Engineer: The target is an archaeal TRASH domain-containing protein: MVRKKGLLTNLTRFFTLSILSENPSHGYKIMDKLEERLGKRPSPGQIYPLLKKLKKKGLISQEIEKSGDRERKVYSLTEDGREAYSRLVNRFNDVVSTILEPRLTKCAHCGCQVYEGGHQEKIDGKLRSFCCIHCANSYKRGR

The starting binder is: NILEKLIKALKSLGNPKLLRKFIKALEKFNADGDEEAFDVLFEILEEMSDEEFDQFIEGLKNQ

Computed backbone of the complex, before any changes:
Amino acid sequence: MVRKKGLLTNLTRFFTLSILSENPSHGYKIMDKLEERLGKRPSPGQIYPLLKKLKKKGLISQEIEKSGDRERKVYSLTEDGREAYSRLVNRFNDVVSTILEPRLTKCAHCGCQVYEGGHQEKIDGKLRSFCCIHCANSYKRGR
Amino acid sequence: NILEKLIKALKSLGNPKLLRKFIKALEKFNADGDEEAFDVLFEILEEMSDEEFDQFIEGLKNQ
């Protein structure tokens, strides 16, 4: 599958669900908010097929909003869409936490996990965590 | 090193379609292209079953 340059299809999908989790929105407002998130505005030819696919999967719904002579499509998350969004956010958070946890919570001298507390010290321009000051001193002596 | 951890965890899953998808994205990756790797990661996280995701996380923890 070949993506067009400059459009990140899966991130665009994610941020669309994120935008709709806050408020129902019409397509041009979704495009404006996507530009803020992605740094590049998707075209109508890029966003409306995405919205159609999300609707077909039951993740968003569409209603016609009338104001005088004008009609606009307003998109909303469905219950399934909100669950899909929350599940993806939780999974991404779990991945990030798992990758970062050992680096933020392990003693640089003995390798034990350091939960809240302990001793942190900048050594050689890098912040290092230790169980206590004795581990930090031993680490520095063993250099 | 984050990419190496993700690749090892994907290899341990035993789902070759997900691994191939991630490897293809990496072939397009360059020093300025972190966004494409994150885009594919979101697709992978969305497609995984709950069991696959649990195994993926355990693979990350064991590195």

Analyst: All structures and binding outcomes here are computed predictions, not measurements.

Engineer: What does Asp39→Thr + Leu41→Val + Phe53→Glu + Ile57→Tyr do to the binder?

Analyst: It underperforms badly in silico, with no reliable placement on the target. Originally, binder Asp39 hydrogen-bonds to the backbone of target Thr9, Asn10 and Leu11, while binder Phe53 and Ile57 cover target Val95. Disturbing either patch could be responsible.

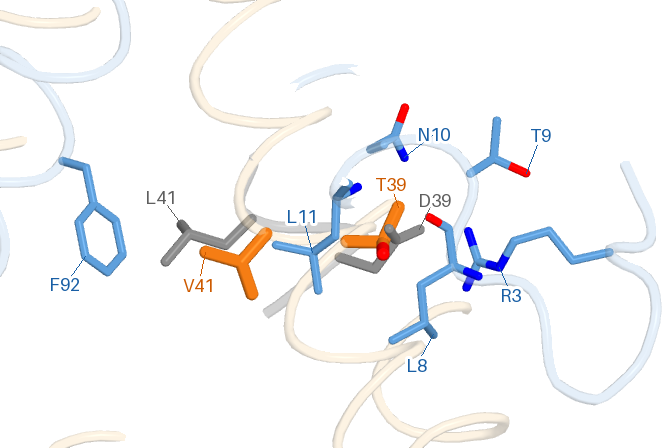
Asp39→Thr + Leu41→Val overlaid on the earlier pose near target Asn10 and Phe92, with old side chains gray, new ones orange and target residues blue. Here and below, any dashes link polar atoms that lie close in one sampled model; a bond that most other predictions lack is treated as absent in the text.

Engineer: And Glu35→Tyr + Leu45→Phe + Met48→Arg + Phe53→Leu?

Analyst: The modelled interaction gets much weaker. Binder Leu53 keeps target Arg91 but misses Asp94 and Val95, which the larger ring reaches. The binder's loop also loses its backbone hydrogen bonds to target Arg91, and new bonds from helix 4 apparently cannot compensate.

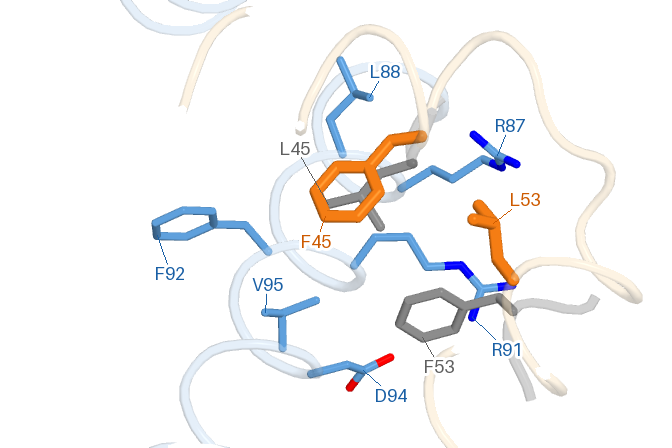
Leu45→Phe + Phe53→Leu near target Arg91 and Val95.

Engineer: How about Phe38→Asp + Asp39→Tyr + Leu60→Met + Lys61→Thr?

Analyst: That is predicted to be severely damaging, and the complex is uncertain. Losing binder Asp39's hydrogen bonds or putting a charge near target Phe92 may contribute.

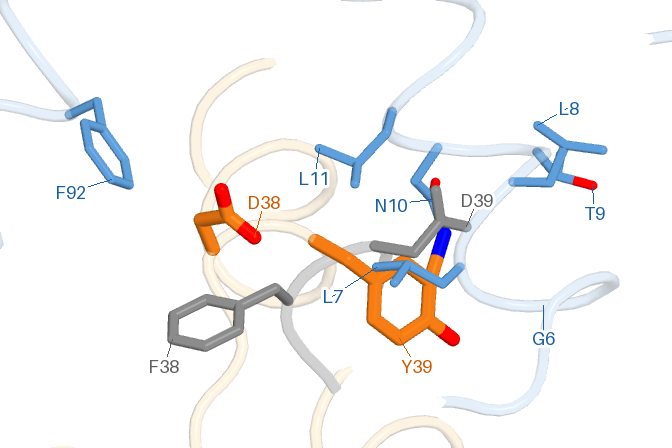
Phe38→Asp + Asp39→Tyr near target Leu11 and Phe92.

Engineer: Asp39→Leu + Val40→Ile + Glu46→Leu + Leu60→Glu?

Analyst: This is predicted to be strongly deleterious, with no dependable pose. Leucine can reproduce neither binder Asp39's side-chain hydrogen bonds nor Glu46's salt bridge to target Arg13. Position 60 also becomes charged where it ordinarily meets target Ile99.

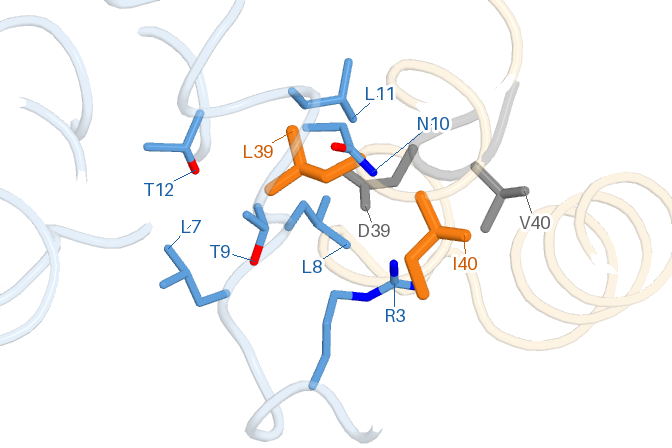
Asp39→Leu + Val40→Ile overlaid on the earlier pose near target Asn10 and Leu11.

Engineer: What about Glu35→Leu + Leu45→Met + Asp50→Gln?

Analyst: It is predicted to be neutral, so the start remains the current lead. Methionine, also hydrophobic, preserves leucine's contacts with target Phe92 and Val95. Binder Asp50's salt bridges to target Arg87 and Arg91 disappear, suggesting they are dispensable here.

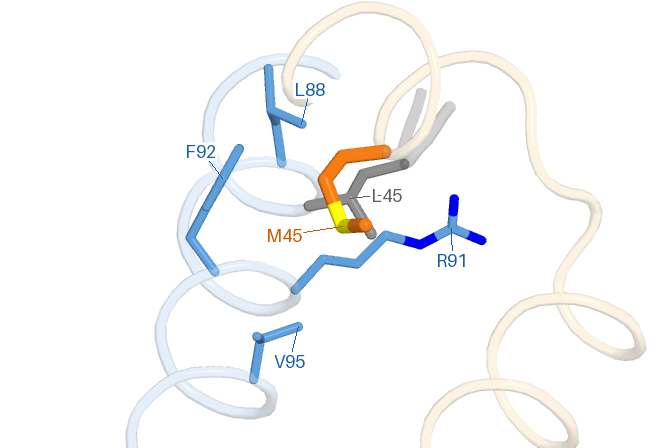
Leu45→Met beside target Arg91, Phe92 and Val95.

Engineer: Lys28→Glu + Phe29→Val + Phe38→Ile + Glu43→Ala?

Analyst: This variant outperforms the start in silico and becomes the current lead. On binder helix 3, Ile38 nestles against target Leu11 and Phe92, whereas phenylalanine only grazes the latter. Binder Leu41 now reaches that ring too. Better hydrophobic packing may outweigh the lost hydrogen bond from binder Glu43 to target Asn10, though no change is isolated.

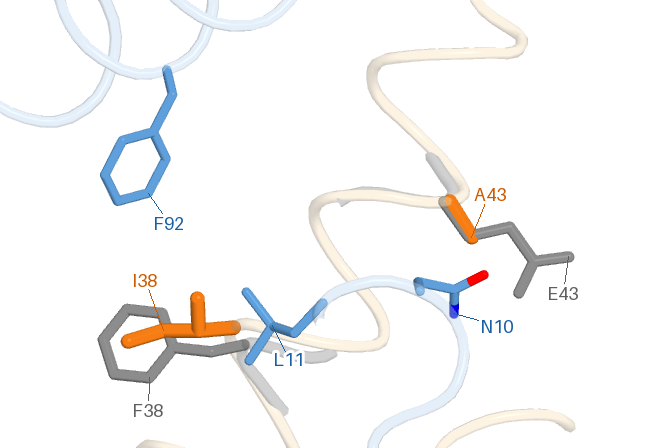
Phe38→Ile + Glu43→Ala near target Asn10, Leu11 and Phe92.

Engineer: From there, Glu28→His + Asp39→Thr + Glu46→Met?

Analyst: The modelled interaction weakens sharply. Binder Thr39 and Met46 still touch the target, but the hydrogen bonds around target Asn10 and the salt bridge to Arg13 are gone. Removing these carboxylates is a plausible cause.

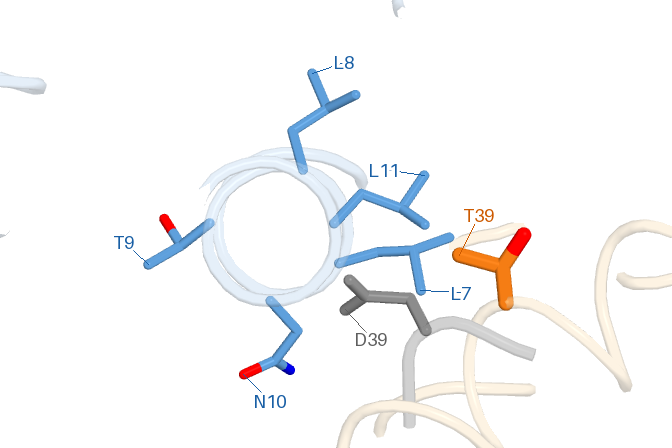
Asp39→Thr beside target Leu7 through Leu11.

Engineer: How does Ile38→Leu + Leu41→Tyr + Leu60→Phe fare?

Analyst: It greatly underperforms the current lead in silico. The binder shifts, positions 38 and 41 both leave target Phe92, and position 60 trades target Val95 and Thr98 for Ile99. Shape seems to matter as well as hydrophobicity.

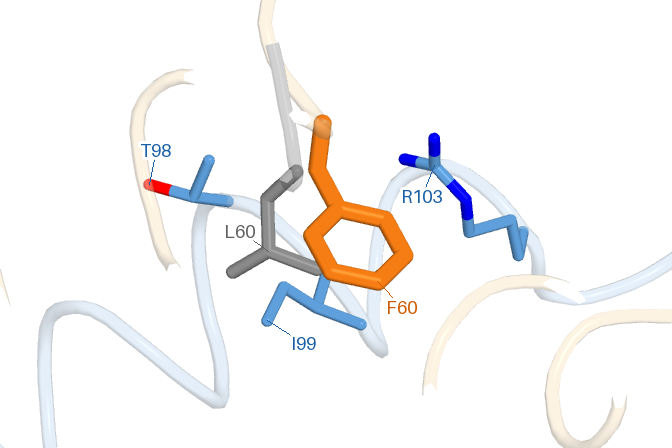
Leu60→Phe near target Thr98 and Ile99, with the old binder overlaid on the new pose.

Engineer: Glu46→Val + Met48→Leu + Leu60→Glu?

Analyst: These are predicted to be highly damaging, leaving no trustworthy arrangement. Valine cannot pair with target Arg13, and glutamate probably suits target Val95 poorly compared with leucine.

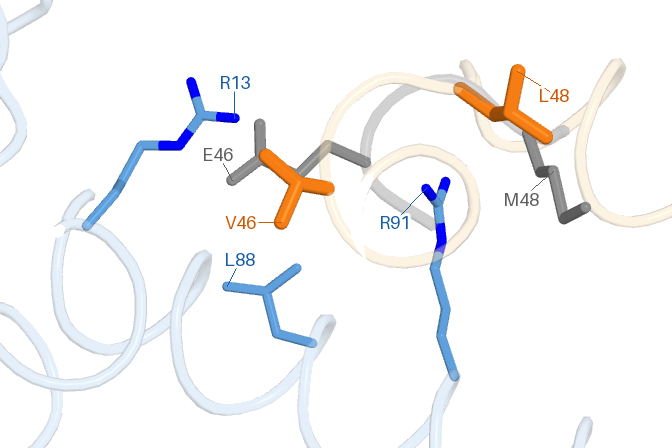
Glu46→Val + Met48→Leu near target Arg13, Leu88 and Arg91.

Engineer: And Asn30→Ala + Glu35→Tyr + Asp39→Trp + Ile57→Leu?

Analyst: The set is predicted to be tolerated, about level with the current lead, and is not kept. Binder Trp39 gives up aspartate's hydrogen bonds but lies against target Leu11, Phe15 and Phe92. Its broad ring may compensate through hydrophobic contact, perhaps helped by added packing elsewhere, including binder Leu57 against target Thr98.

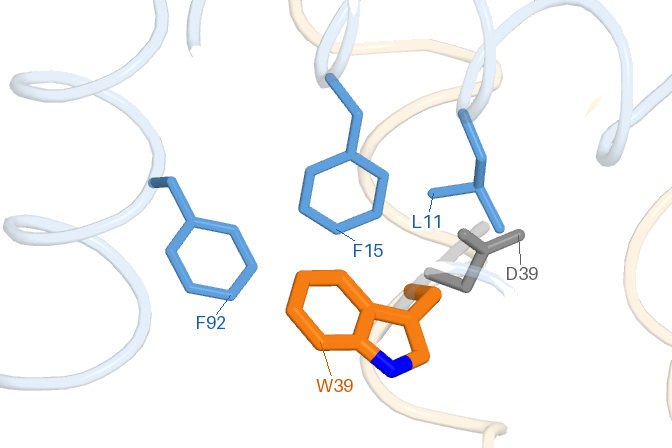
Asp39→Trp near target Leu11, Phe15 and Phe92, with the old binder overlaid on the new pose.

Engineer: What about Asn1→Ser + Ala25→Glu + Leu26→Ala?

Analyst: That is predicted to be beneficial and becomes the current lead. From binder helix 2, Glu25 hydrogen-bonds to target Asn10, which alanine's methyl group cannot do. The other two positions make no lasting target contact, though they could act indirectly.

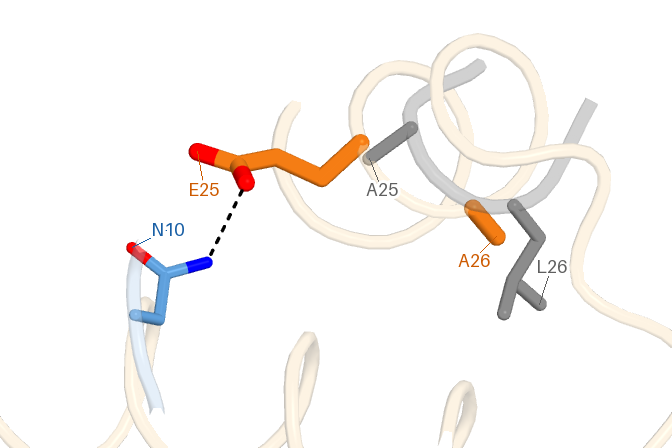
Ala25→Glu + Leu26→Ala with target Asn10.

Engineer: Leu6→Phe + Ile7→Tyr + Asn30→Gly?

Analyst: The modelled interaction gets stronger, making this the current lead. On binder helix 1, Phe6 rests against target Val95 and Ile99, which leucine only brushes. The larger ring may cover that hydrophobic patch better, although binder Tyr7 and Gly30 might contribute without direct contact.

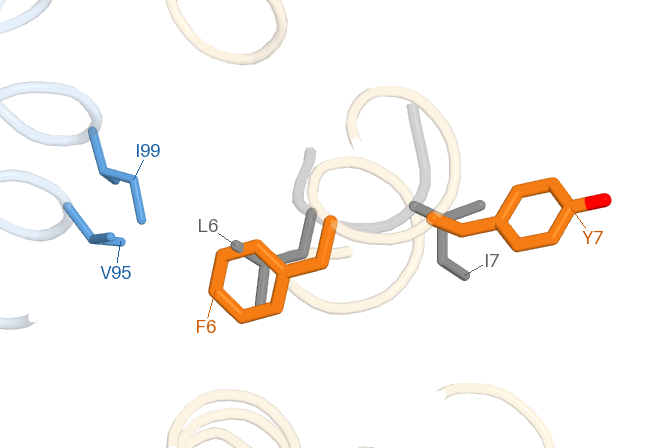
Leu6→Phe + Ile7→Tyr with target Val95 and Ile99.

Engineer: How about Glu25→Asp + Val29→Ala + Glu35→Pro + Phe53→Glu?

Analyst: It is predicted to be very deleterious. Binder Glu53 loses the ring's contact with target Val95 and sits near target Asp94, where like charges probably repel. The shorter binder Asp25 also misses target Asn10.

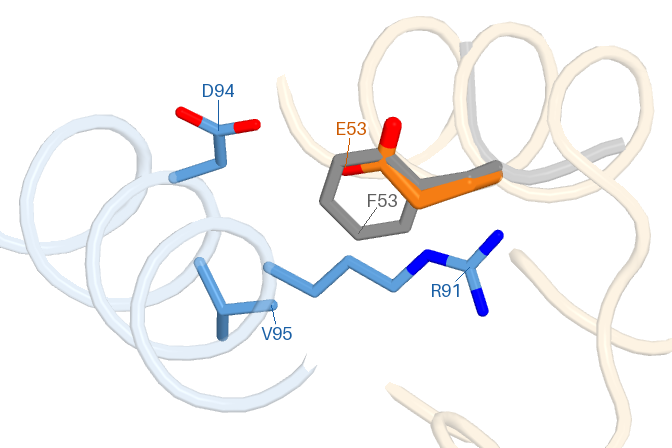
Phe53→Glu beside target Arg91, Asp94 and Val95.

Engineer: Glu4→Met + Glu28→Lys + Phe42→Leu + Ser49→Thr?

Analyst: The modelled interaction is about unchanged, and the current lead stays. Binder Leu42 loses target Phe92 but retains Asn10, Leu11, Phe14 and Leu88, so a smaller hydrophobic side chain appears adequate.

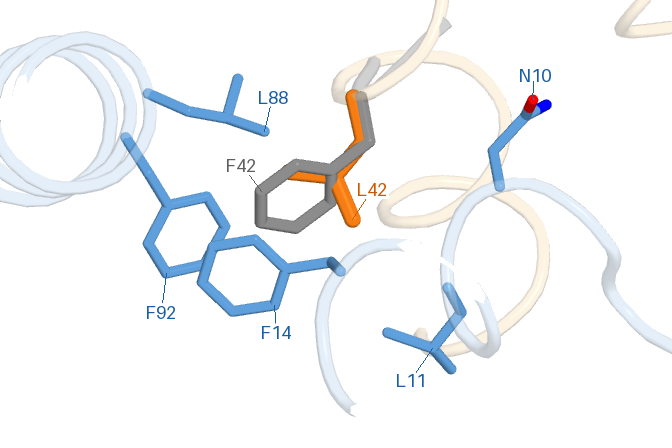
Phe42→Leu among target Leu11, Phe14, Leu88 and Phe92.

Engineer: What does Asp39→Ser + Leu41→Ile + Phe53→Asn do?

Analyst: It underperforms by a wide margin in silico. Binder Ser39 still hydrogen-bonds to target Asn10 but lacks aspartate's hold on the target backbone. Binder positions 41 and 53 both lose target Val95, which may add to the cost.

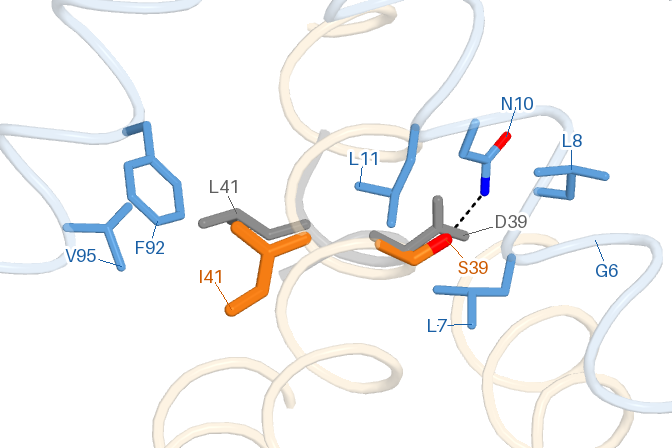
Asp39→Ser + Leu41→Ile near target Asn10, Phe92 and Val95.

Engineer: Asp39→Ser + Ala43→Thr + Glu46→Tyr + Phe53→Gln?

Analyst: Together they are predicted to be heavily damaging. No credible pose emerges, so I can only suspect the removal of the carboxylates facing target Asn10 and Arg13 and the ring covering Val95.

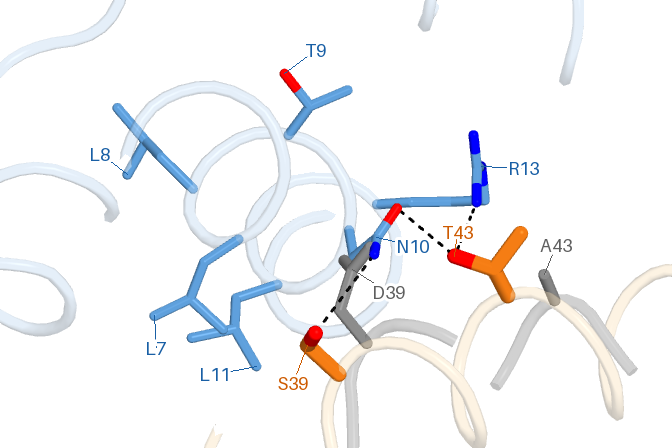
Asp39→Ser + Ala43→Thr near target Asn10 and Arg13.

Engineer: Asp39→Ser + Leu60→Trp + Lys61→Gln?

Analyst: The modelled interaction gets far weaker. Binder Ser39 lacks the bonds to the target backbone, and binder Phe6 leaves target Val95 and Ile99. Binder Trp60 gains contacts with target Thr98 and Ile99, apparently too little to compensate.

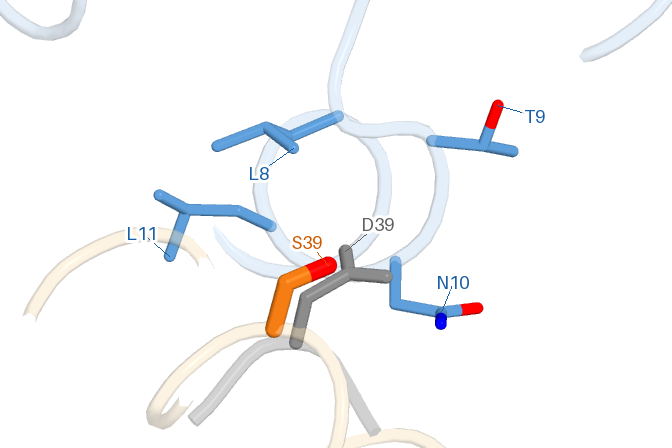
Asp39→Ser beside target Leu8 through Leu11.

Engineer: Which design is best overall?

Analyst: The current lead, which far outperforms the start in silico and has a confidently predicted interface. It carries Asn1→Ser + Leu6→Phe + Ile7→Tyr + Ala25→Glu + Leu26→Ala + Lys28→Glu + Phe29→Val + Asn30→Gly + Phe38→Ile + Glu43→Ala.

Its sequence is: SILEKFYKALKSLGNPKLLRKFIKEAEEVGADGDEEAIDVLFAILEEMSDEEFDQFIEGLKNQ

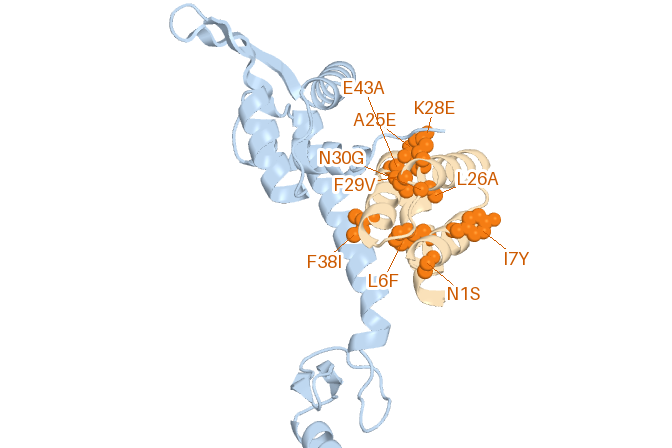
The final complex, with the target pale blue, the binder pale orange and side chains that differ from the start as orange spheres.

Engineer: What does this target want from a binder?

Analyst: The predictions favor hydrophobic coverage of target Leu11, Phe14, Leu88, Phe92, Val95 and Ile99. The binder supplies it through Ile38, Leu41, Phe42 and Leu45 on helix 3, Phe53, Ile57 and Leu60 on helix 4, and Phe6 on helix 1. Leucine at 42 or 57 and methionine at 45 appear tolerated.

They also favor well-placed acidic side chains: binder Asp39 against the backbone of target Thr9 to Leu11, binder Glu25 at target Asn10, and binder Glu46 at target Arg13. The binder backbone at 45 and 48 holds target Arg91.

Because the changes come in groups, individual effects are inferences. Still, the predictions argue against replacing binder Glu46 or Phe53, putting glutamate at 60, or disturbing the packing at 38 and 41. At binder position 39, they favor keeping aspartate, with tryptophan the only replacement seen in a tolerated variant.